The target is a retroviral-like aspartic protease family protein from Chloroflexota: MTISFEYDSGYPGPAFPVMEISLSNHKGEHLTAVTAYIDTGSDASTIPLAILGQIAARHLDHRWARAIEGTRYAVNTYLVTIHIGSEQLNGIQVIANEHTDEVIIGRDVLNQLHLTLDGLGLTTTISQLDS

The starting design is an 87-residue minibinder: GVMLENFIGFEVKVKGKTVYLYAELEGEDEITDVGFESVEDVEESELPAEITVTVDNNPERKALYEKIAKELKEKYGINITIKWVDN

Predicted starting complex, target first:
């Protein structure tokens, strides 16, 4: 079974690959649907602080992150559950985004999916295992 | 892109300035170094001898944070009291 999503052509710059997901706290409470921006260049997913508050996500740690240009900065991390189609990824440690409102999904999540980014068709495809 | 580095620590206020007391980890729980960092020039001599920090009570993290506090005490002489907060 596959699920497909059209890239976000309204995003500034080239069309951005996305997927539709739902977020909840680590107990599965306060489920909220969002559009997530796919970033294979990130090793951790990033969720706006406002959304983390809305789902009552549990704060986990003060850590450090590094941007691609080398700048290091302190971040707060939170514990969430990420729902993608029929799959449920529990206990994901995500970075709070205090600056923008985009949900960014990085390799912490992407490496648990069979994902195709079709740049010519502007389509994200996720294959799900039969169970 | 963002890379989440393997540094964990405490955020504290020293004379109104934010300071991070941290541990550098290898893997999930091996401390390889400890340090402090501030964006506003705070010298090591300005660190208080006694610090109370508040940490969310995640049972699987508790031993790690206690180990970090011990390493910071050994390196800097700081007595760290951890207040565990339940949510």
């Amino acid at each position: 079974m596959t699920i497909s999503f059209e890239y976000d052509s309204g995003y500034p710059g080239p069309a951005f690959p996305v997927m539709e997901i739902s977020l909840s706290n680590h107990k599965g409470e306060h489920l909220t649907a969002v559009t997530a921006y796919i970033d294979t260049g990130s090793d951790a997913s990033t969720i706006p602080l406002a959304i983390l508050g809305q789902i009552a996500a549990r704060h986990l740690d003060h850590r450090w992150a590094r941007a691609i240009e080398g700048t290091r900065y302190a971040v707060n991390t939170y514990l969430v559950t990420i729902h993608i189609g029929s799959e449920q990824l529990n206990g994901i440690q995500v970075i709070a985004n205090e600056h923008t409102d985009e949900v960014i999904i990085g390799r912490d999540v992407l490496n648990q999916l069979h994902l195709t980014l079709d740049g010519l068709g502007l389509t994200t495809t996720i294959s799900q295992l039969d169970s | 892109g963002v890379m989440l580095e393997n540094f964990i620590g405490f955020e504290v206020k020293v004379k109104g300035k934010t300071v991070y007391l941290y541990a550098e980890l290898e893997g999930e729980d091996e401390i390889t170094d400890v340090g402090f960092e501030s964006v506003e020039d705070v010298e090591e001599s300005e660190l208080p001898a006694e610090i109370t920090v508040t940490v969310d009570n995640n049972p699987e993290r508790k031993a790690l944070y206690e180990k970090i506090a011990k390493e910071l005490k050994e390196k800097y002489g700081i007595n760290i009291t951890i207040k565990w907060v339940d949510n």

The site centers on the target's strand residues Arg58 to Ala67, together with neighboring strands and a loop carrying Asp39 and Asp43. All structures and binding changes here come from computation, and none is an experimental observation. Each candidate adds mutations to the reference, the best binder so far, which is initially the starting design.

What happens with E5V in the binder's N-terminal loop, plus F7W and G9T in its first strand?

Prediction: Affinity is far lower, and no reliable pose emerges. Valine cannot keep binder Glu5's salt bridges to target Arg66 and Arg72, but the strand mutations, near target Trp64 and His62, could equally be responsible.

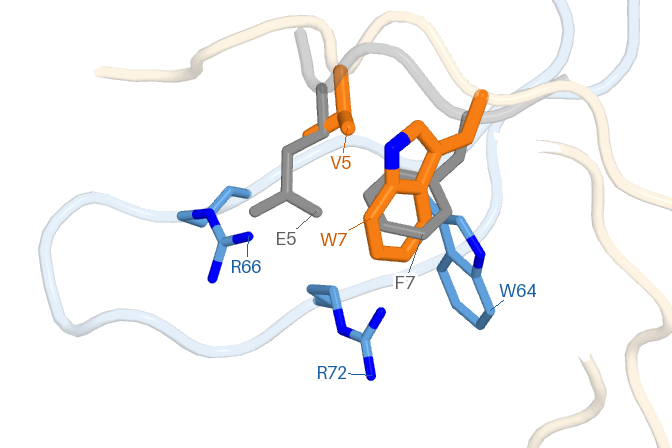
E5V and F7W near target Trp64, Arg66 and Arg72, with old side chains gray, new ones orange and target residues blue. Only one of the repeated predictions is pictured each time, with dashes for its possible hydrogen bonds; the discussion ignores those that don't recur across predictions.

How does the starting design respond to G1D, M3E and G9L?

Prediction: Affinity is far higher, and this candidate becomes the reference. Binder Leu9 keeps glycine's backbone hydrogen bond to target His62 and adds packing against His62, Arg63, Trp64 and Ala74, plausibly covering an exposed patch. Binder Glu3 gains a salt bridge to target Arg66, while Asp1 trades a backbone bond to target Ile68 for packing on Gly41 and Ile68. Both new acids sit near target aspartates, a cost apparently outweighed.

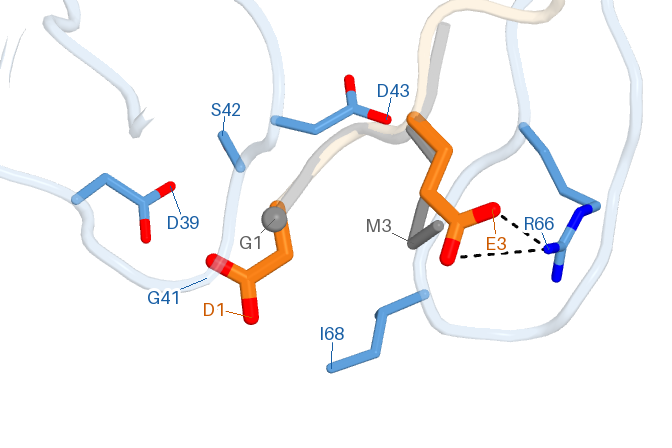
G1D and M3E near target Asp39, Asp43, Arg66 and Ile68.

What do F7W and L9I do alongside the loop mutation N58E?

Prediction: Affinity is lower. Binder Ile9 touches the same residues as leucine, Trp7 adds a backbone bond to target Trp64, and Glu58 swaps a hydrogen bond to target His59 for a salt bridge to Arg58. Packing lost elsewhere, on target His62 and Trp64, may outweigh these gains.

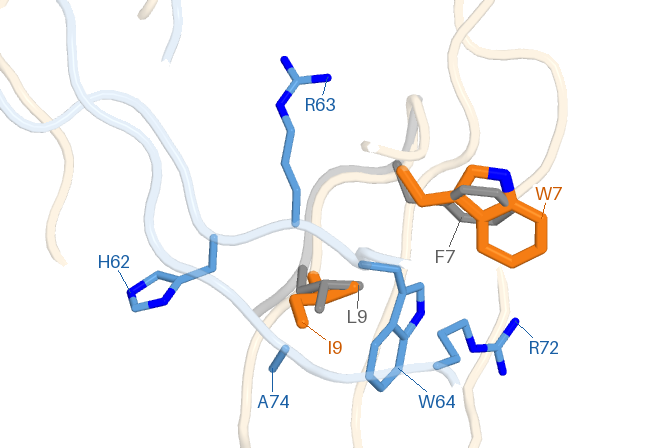
L9I and F7W beside target His62, Trp64 and Ala74.

Where does the aromatic pair L4Y and I8F lead?

Prediction: The candidate has much lower affinity and no dependable pose. In the reference, binder Leu4 nestles among target Ala44, Arg63, Thr77 and Ile95, and Ile8 rests on target Asp61. Either ring may be too bulky.

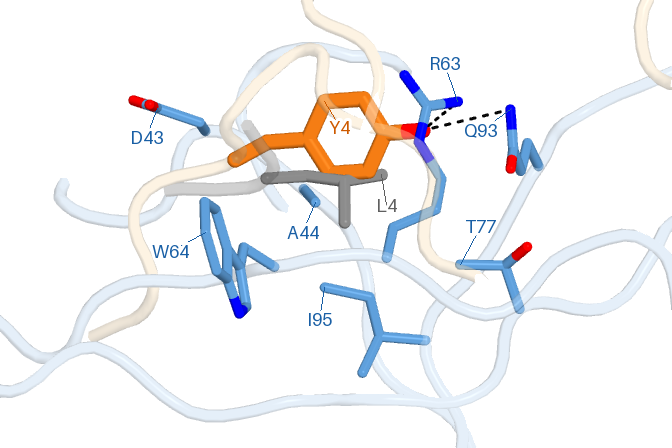
L4Y among target Ala44, Arg63, Thr77 and Ile95.

And L4Y with N6D and L9Q?

Prediction: Again affinity is far lower, with the binder's placement uncertain. The shared Tyr4 suggests crowding, although glutamine also puts a polar group where binder Leu9 covers target Trp64 and Ala74.

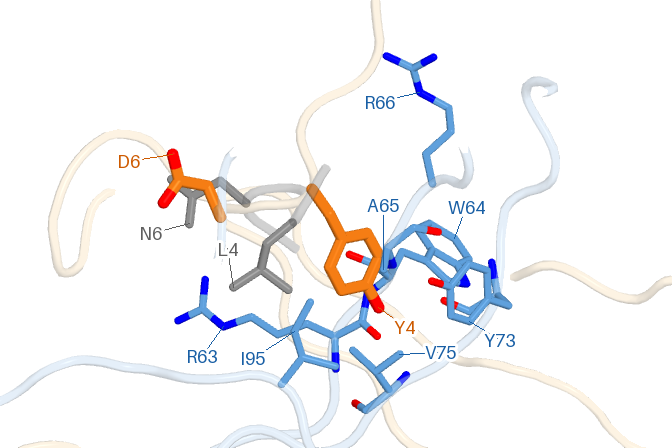
L4Y and N6D, laid onto the reference pose, near target Arg63, Trp64 and Ile95.

What follows from D1E, V2A and N6D, all in the N-terminal loop?

Prediction: Lower affinity results. Binder Ala2 keeps its backbone bonds but loses valine's packing on target Ile95, and Glu1 no longer packs on target Gly41. Binder Asp6 turns a hydrogen bond with target Arg63 into a salt bridge, apparently too little compensation.

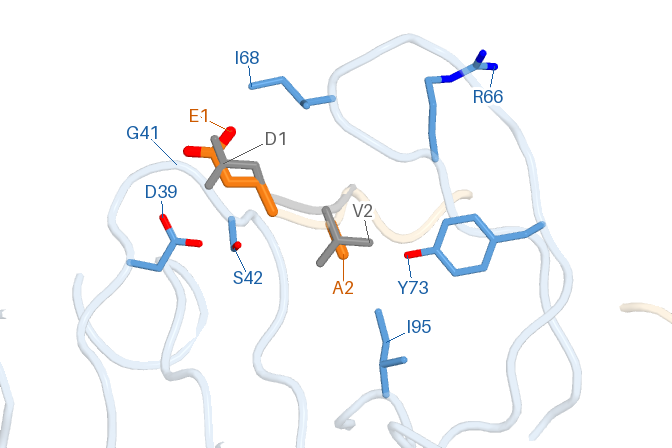
V2A and D1E near target Gly41, Ile68 and Ile95.

How do D1G and N6D fare with G35A in the third strand?

Prediction: Affinity is essentially unchanged, and the reference stays. Binder Gly1 and Asp6 only graze the target, and position 35 makes no lasting contact in either form. This suggests that binder Asp1's packing and Asn6's hydrogen bond are dispensable.

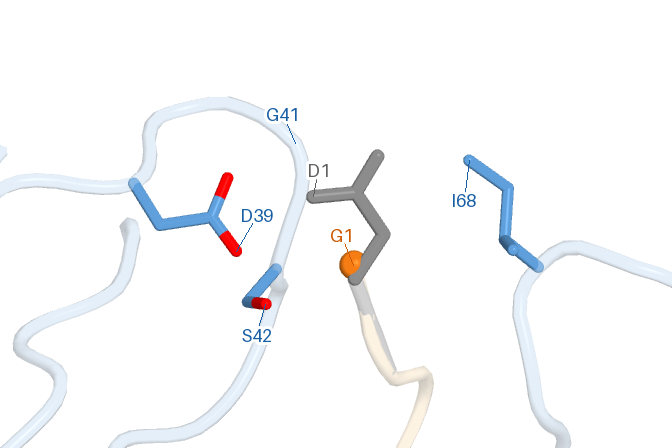
D1G beside target Asp39, Gly41 and Ile68.

What is the effect of E5R with the C-terminal N87D?

Prediction: This pair gives lower affinity. Binder Arg5 still packs on target Trp64, but replaces the salt bridges to Arg66 and Arg72 with a positive charge near Arg66. Position 87 has no steady contact before or after, so the charge reversal is the likelier cause.

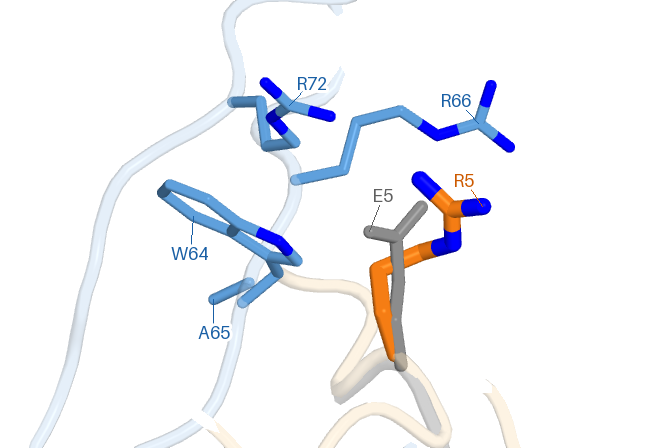
E5R near target Trp64, Arg66 and Arg72.

What about I8L and L9F in the first strand?

Prediction: Affinity is lower than the reference's. Binder Leu8 adds packing on target Arg63, and Phe9 covers the same residues as leucine but loses the backbone bond to target His62. The larger ring may pry the paired strands apart.

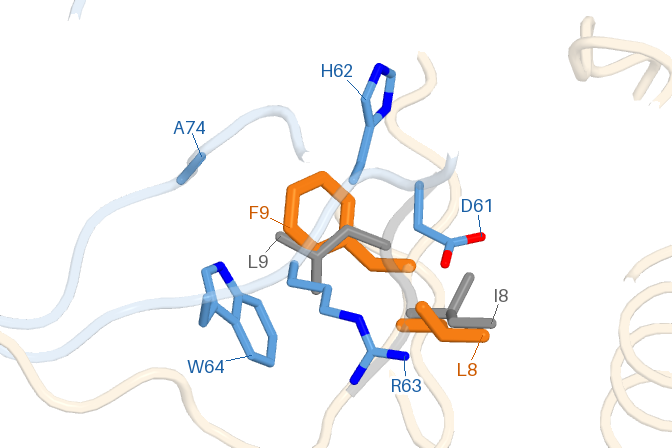
L9F and I8L against target Asp61, His62, Arg63 and Trp64.

How does the loop take E3T and L4I?

Prediction: Affinity comes out lower. Binder Thr3 hydrogen-bonds to target Asp43 but gives up the Arg66 salt bridge. Binder Ile4, branched closer to the backbone than leucine, loses target Thr77 and the backbone bond to Asp43. Either loss could matter.

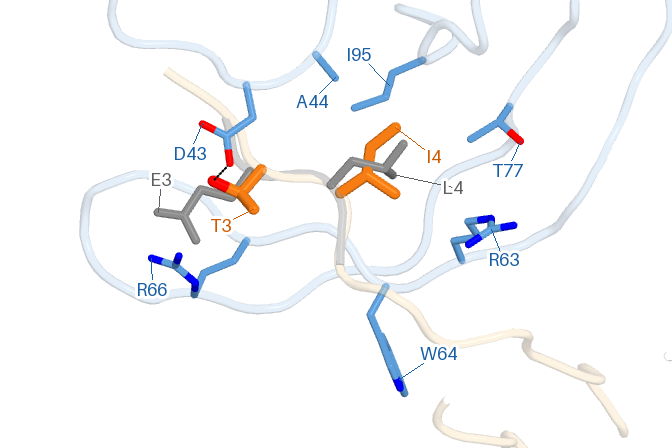
L4I and E3T near target Asp43, Arg66 and Thr77.

What comes of E5R and I8Y with Y65M in the helix?

Prediction: Affinity is much lower, and the complex has no trustworthy arrangement. Binder Arg5 would face target arginines, Tyr8 adds bulk near target Asp61, and methionine lacks the hydroxyl of binder Tyr65, which hydrogen-bonds to target Leu60 and Asp61. Their separate effects are unknown.

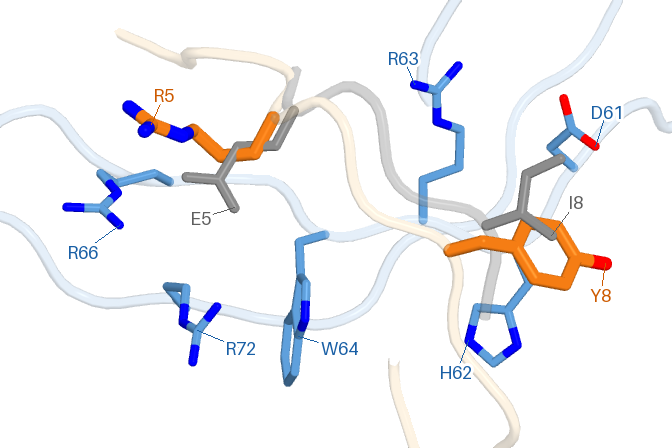
E5R and I8Y near target Asp61, Arg66 and Arg72.

How do D1S, F7E and L9G compare?

Prediction: They give far lower affinity. Binder Glu7 gains a salt bridge to target Arg72, and Ser1 loses packing on target Ile68. Binder Gly9 keeps its backbone bond but surrenders all of leucine's packing, probably the main cost, since an earlier candidate tolerates shrinking position 1.

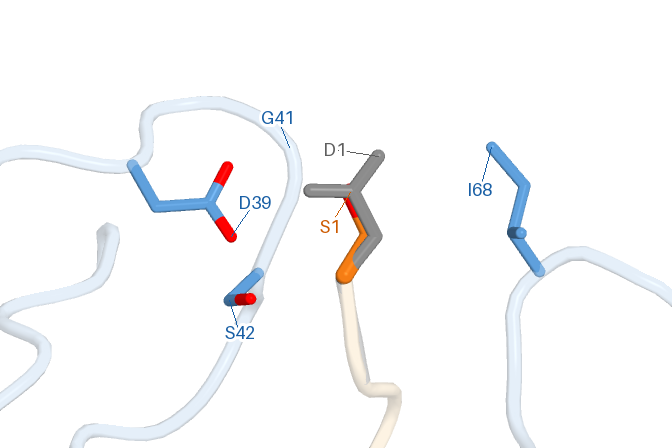
D1S beside target Asp39, Gly41 and Ile68.

What happens when E5L joins Y65K?

Prediction: Affinity is higher, making this the new reference. Binder Leu5 gives up its salt bridges but packs along target Trp64, Ala65, Arg66 and Arg72 and adds a backbone bond to Arg63; arginine stems offer useful nonpolar surface. Binder Lys65 keeps the hydrogen bond to target Leu60's backbone and forms a salt bridge with Asp61. Either mutation, or both, may supply the gain.

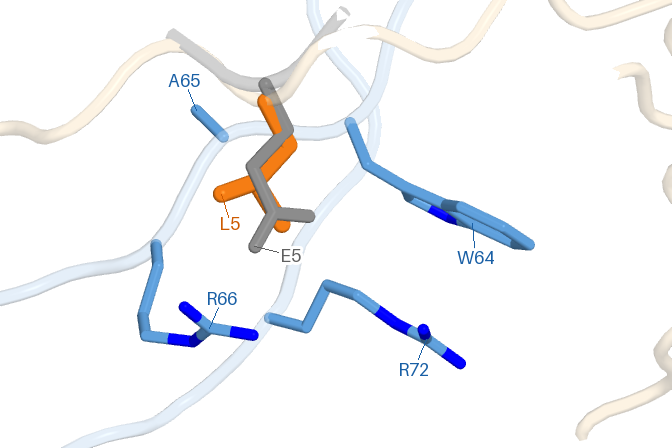
E5L against target Trp64, Ala65, Arg66 and Arg72.

What do V2T and L9P do to this reference?

Prediction: Its affinity is lower with them. Binder Thr2, though close to valine in shape, is more polar and loses the packing on target Ile95. Binder Pro9, lacking an amide hydrogen, loses the backbone bond to target His62 and also stops touching Ala74.

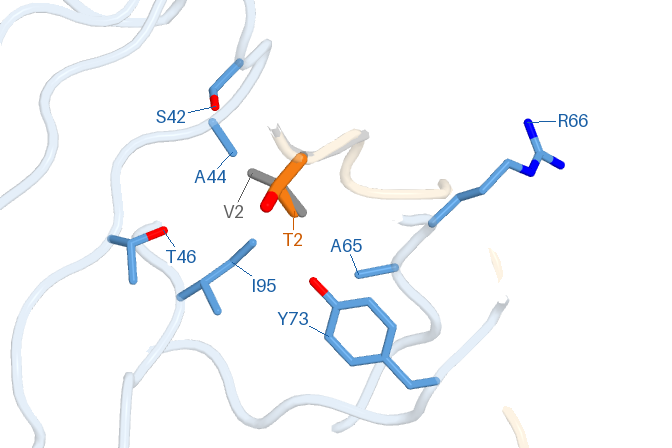
V2T near target Ser42, Ala44 and Ile95.

Where do F7K, D56I in the fourth strand and P59D in the helix leave the binder?

Prediction: Affinity is about level, so the reference is retained. Binder Lys7 still packs on target Trp64, though near the like charge of Arg72. Binder Ile56 keeps packing on target His59 without aspartate's hydrogen bond, and Asp59 makes no steady contact. New polar contacts elsewhere may offset the costs.

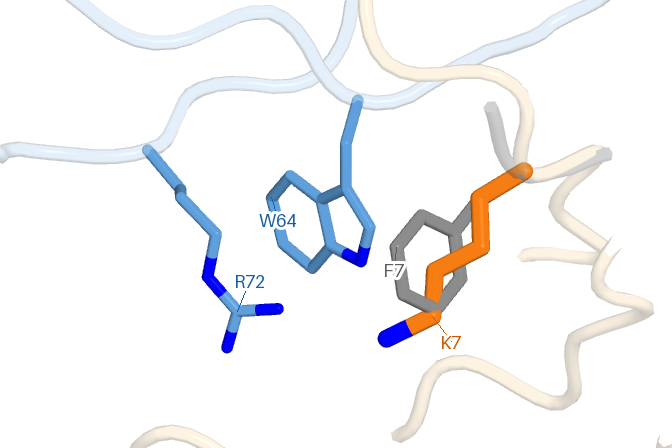
F7K beside target Trp64 and Arg72.

What results from N58T and P59S, where the helix begins?

Prediction: The result is lower affinity. Binder Thr58 replaces packing on target Arg58 with a backbone hydrogen bond, and Ser59 gains hydrogen bonds to target His59 and Leu60. These mostly added contacts do not explain the decline.

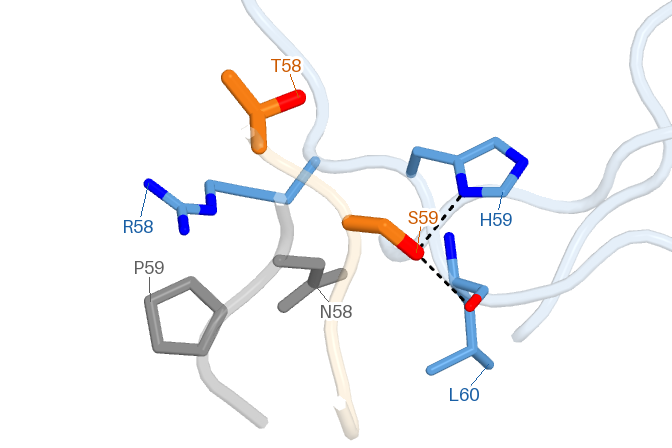
N58T and P59S near target Arg58, His59 and Leu60, with the old binder laid onto the new pose.

The best design carries G1D, M3E, E5L, G9L and Y65K, with a confidently modelled interface and far higher predicted affinity than the start: DVELLNFILFEVKVKGKTVYLYAELEGEDEITDVGFESVEDVEESELPAEITVTVDNNPERKALKEKIAKELKEKYGINITIKWVDN

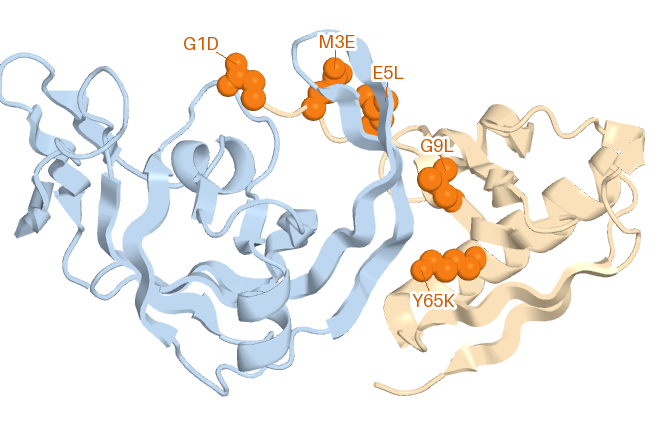
The whole final complex, with the target pale blue, the binder pale orange and side chains that differ from the start as orange spheres.

The predictions favor a binder whose N-terminal loop and first strand form backbone bonds with target Asp43, His62, Trp64 and Arg66, supported by well-fitted aliphatic side chains. On the binder, that means Val2 against target Ile95, Leu4 between target Ala44, Thr77 and Ile95, Leu5 along target Trp64 and Arg66, and Leu9 over target His62, Trp64 and Ala74. Complementary charges accompany them: binder Glu3 meets target Arg66, and binder Lys65 meets target Asp61. Binder positions 1, 6, 7 and 56 appear more forgiving.

Because the mutations come in groups, the cautions are inferences. The predictions disfavor aromatic rings at binder positions 4 and 8, arginine at 5, a smaller or more polar residue at 2, and every alternative to leucine tried at 9. An added salt bridge or hydrogen bond is not by itself enough for higher predicted affinity.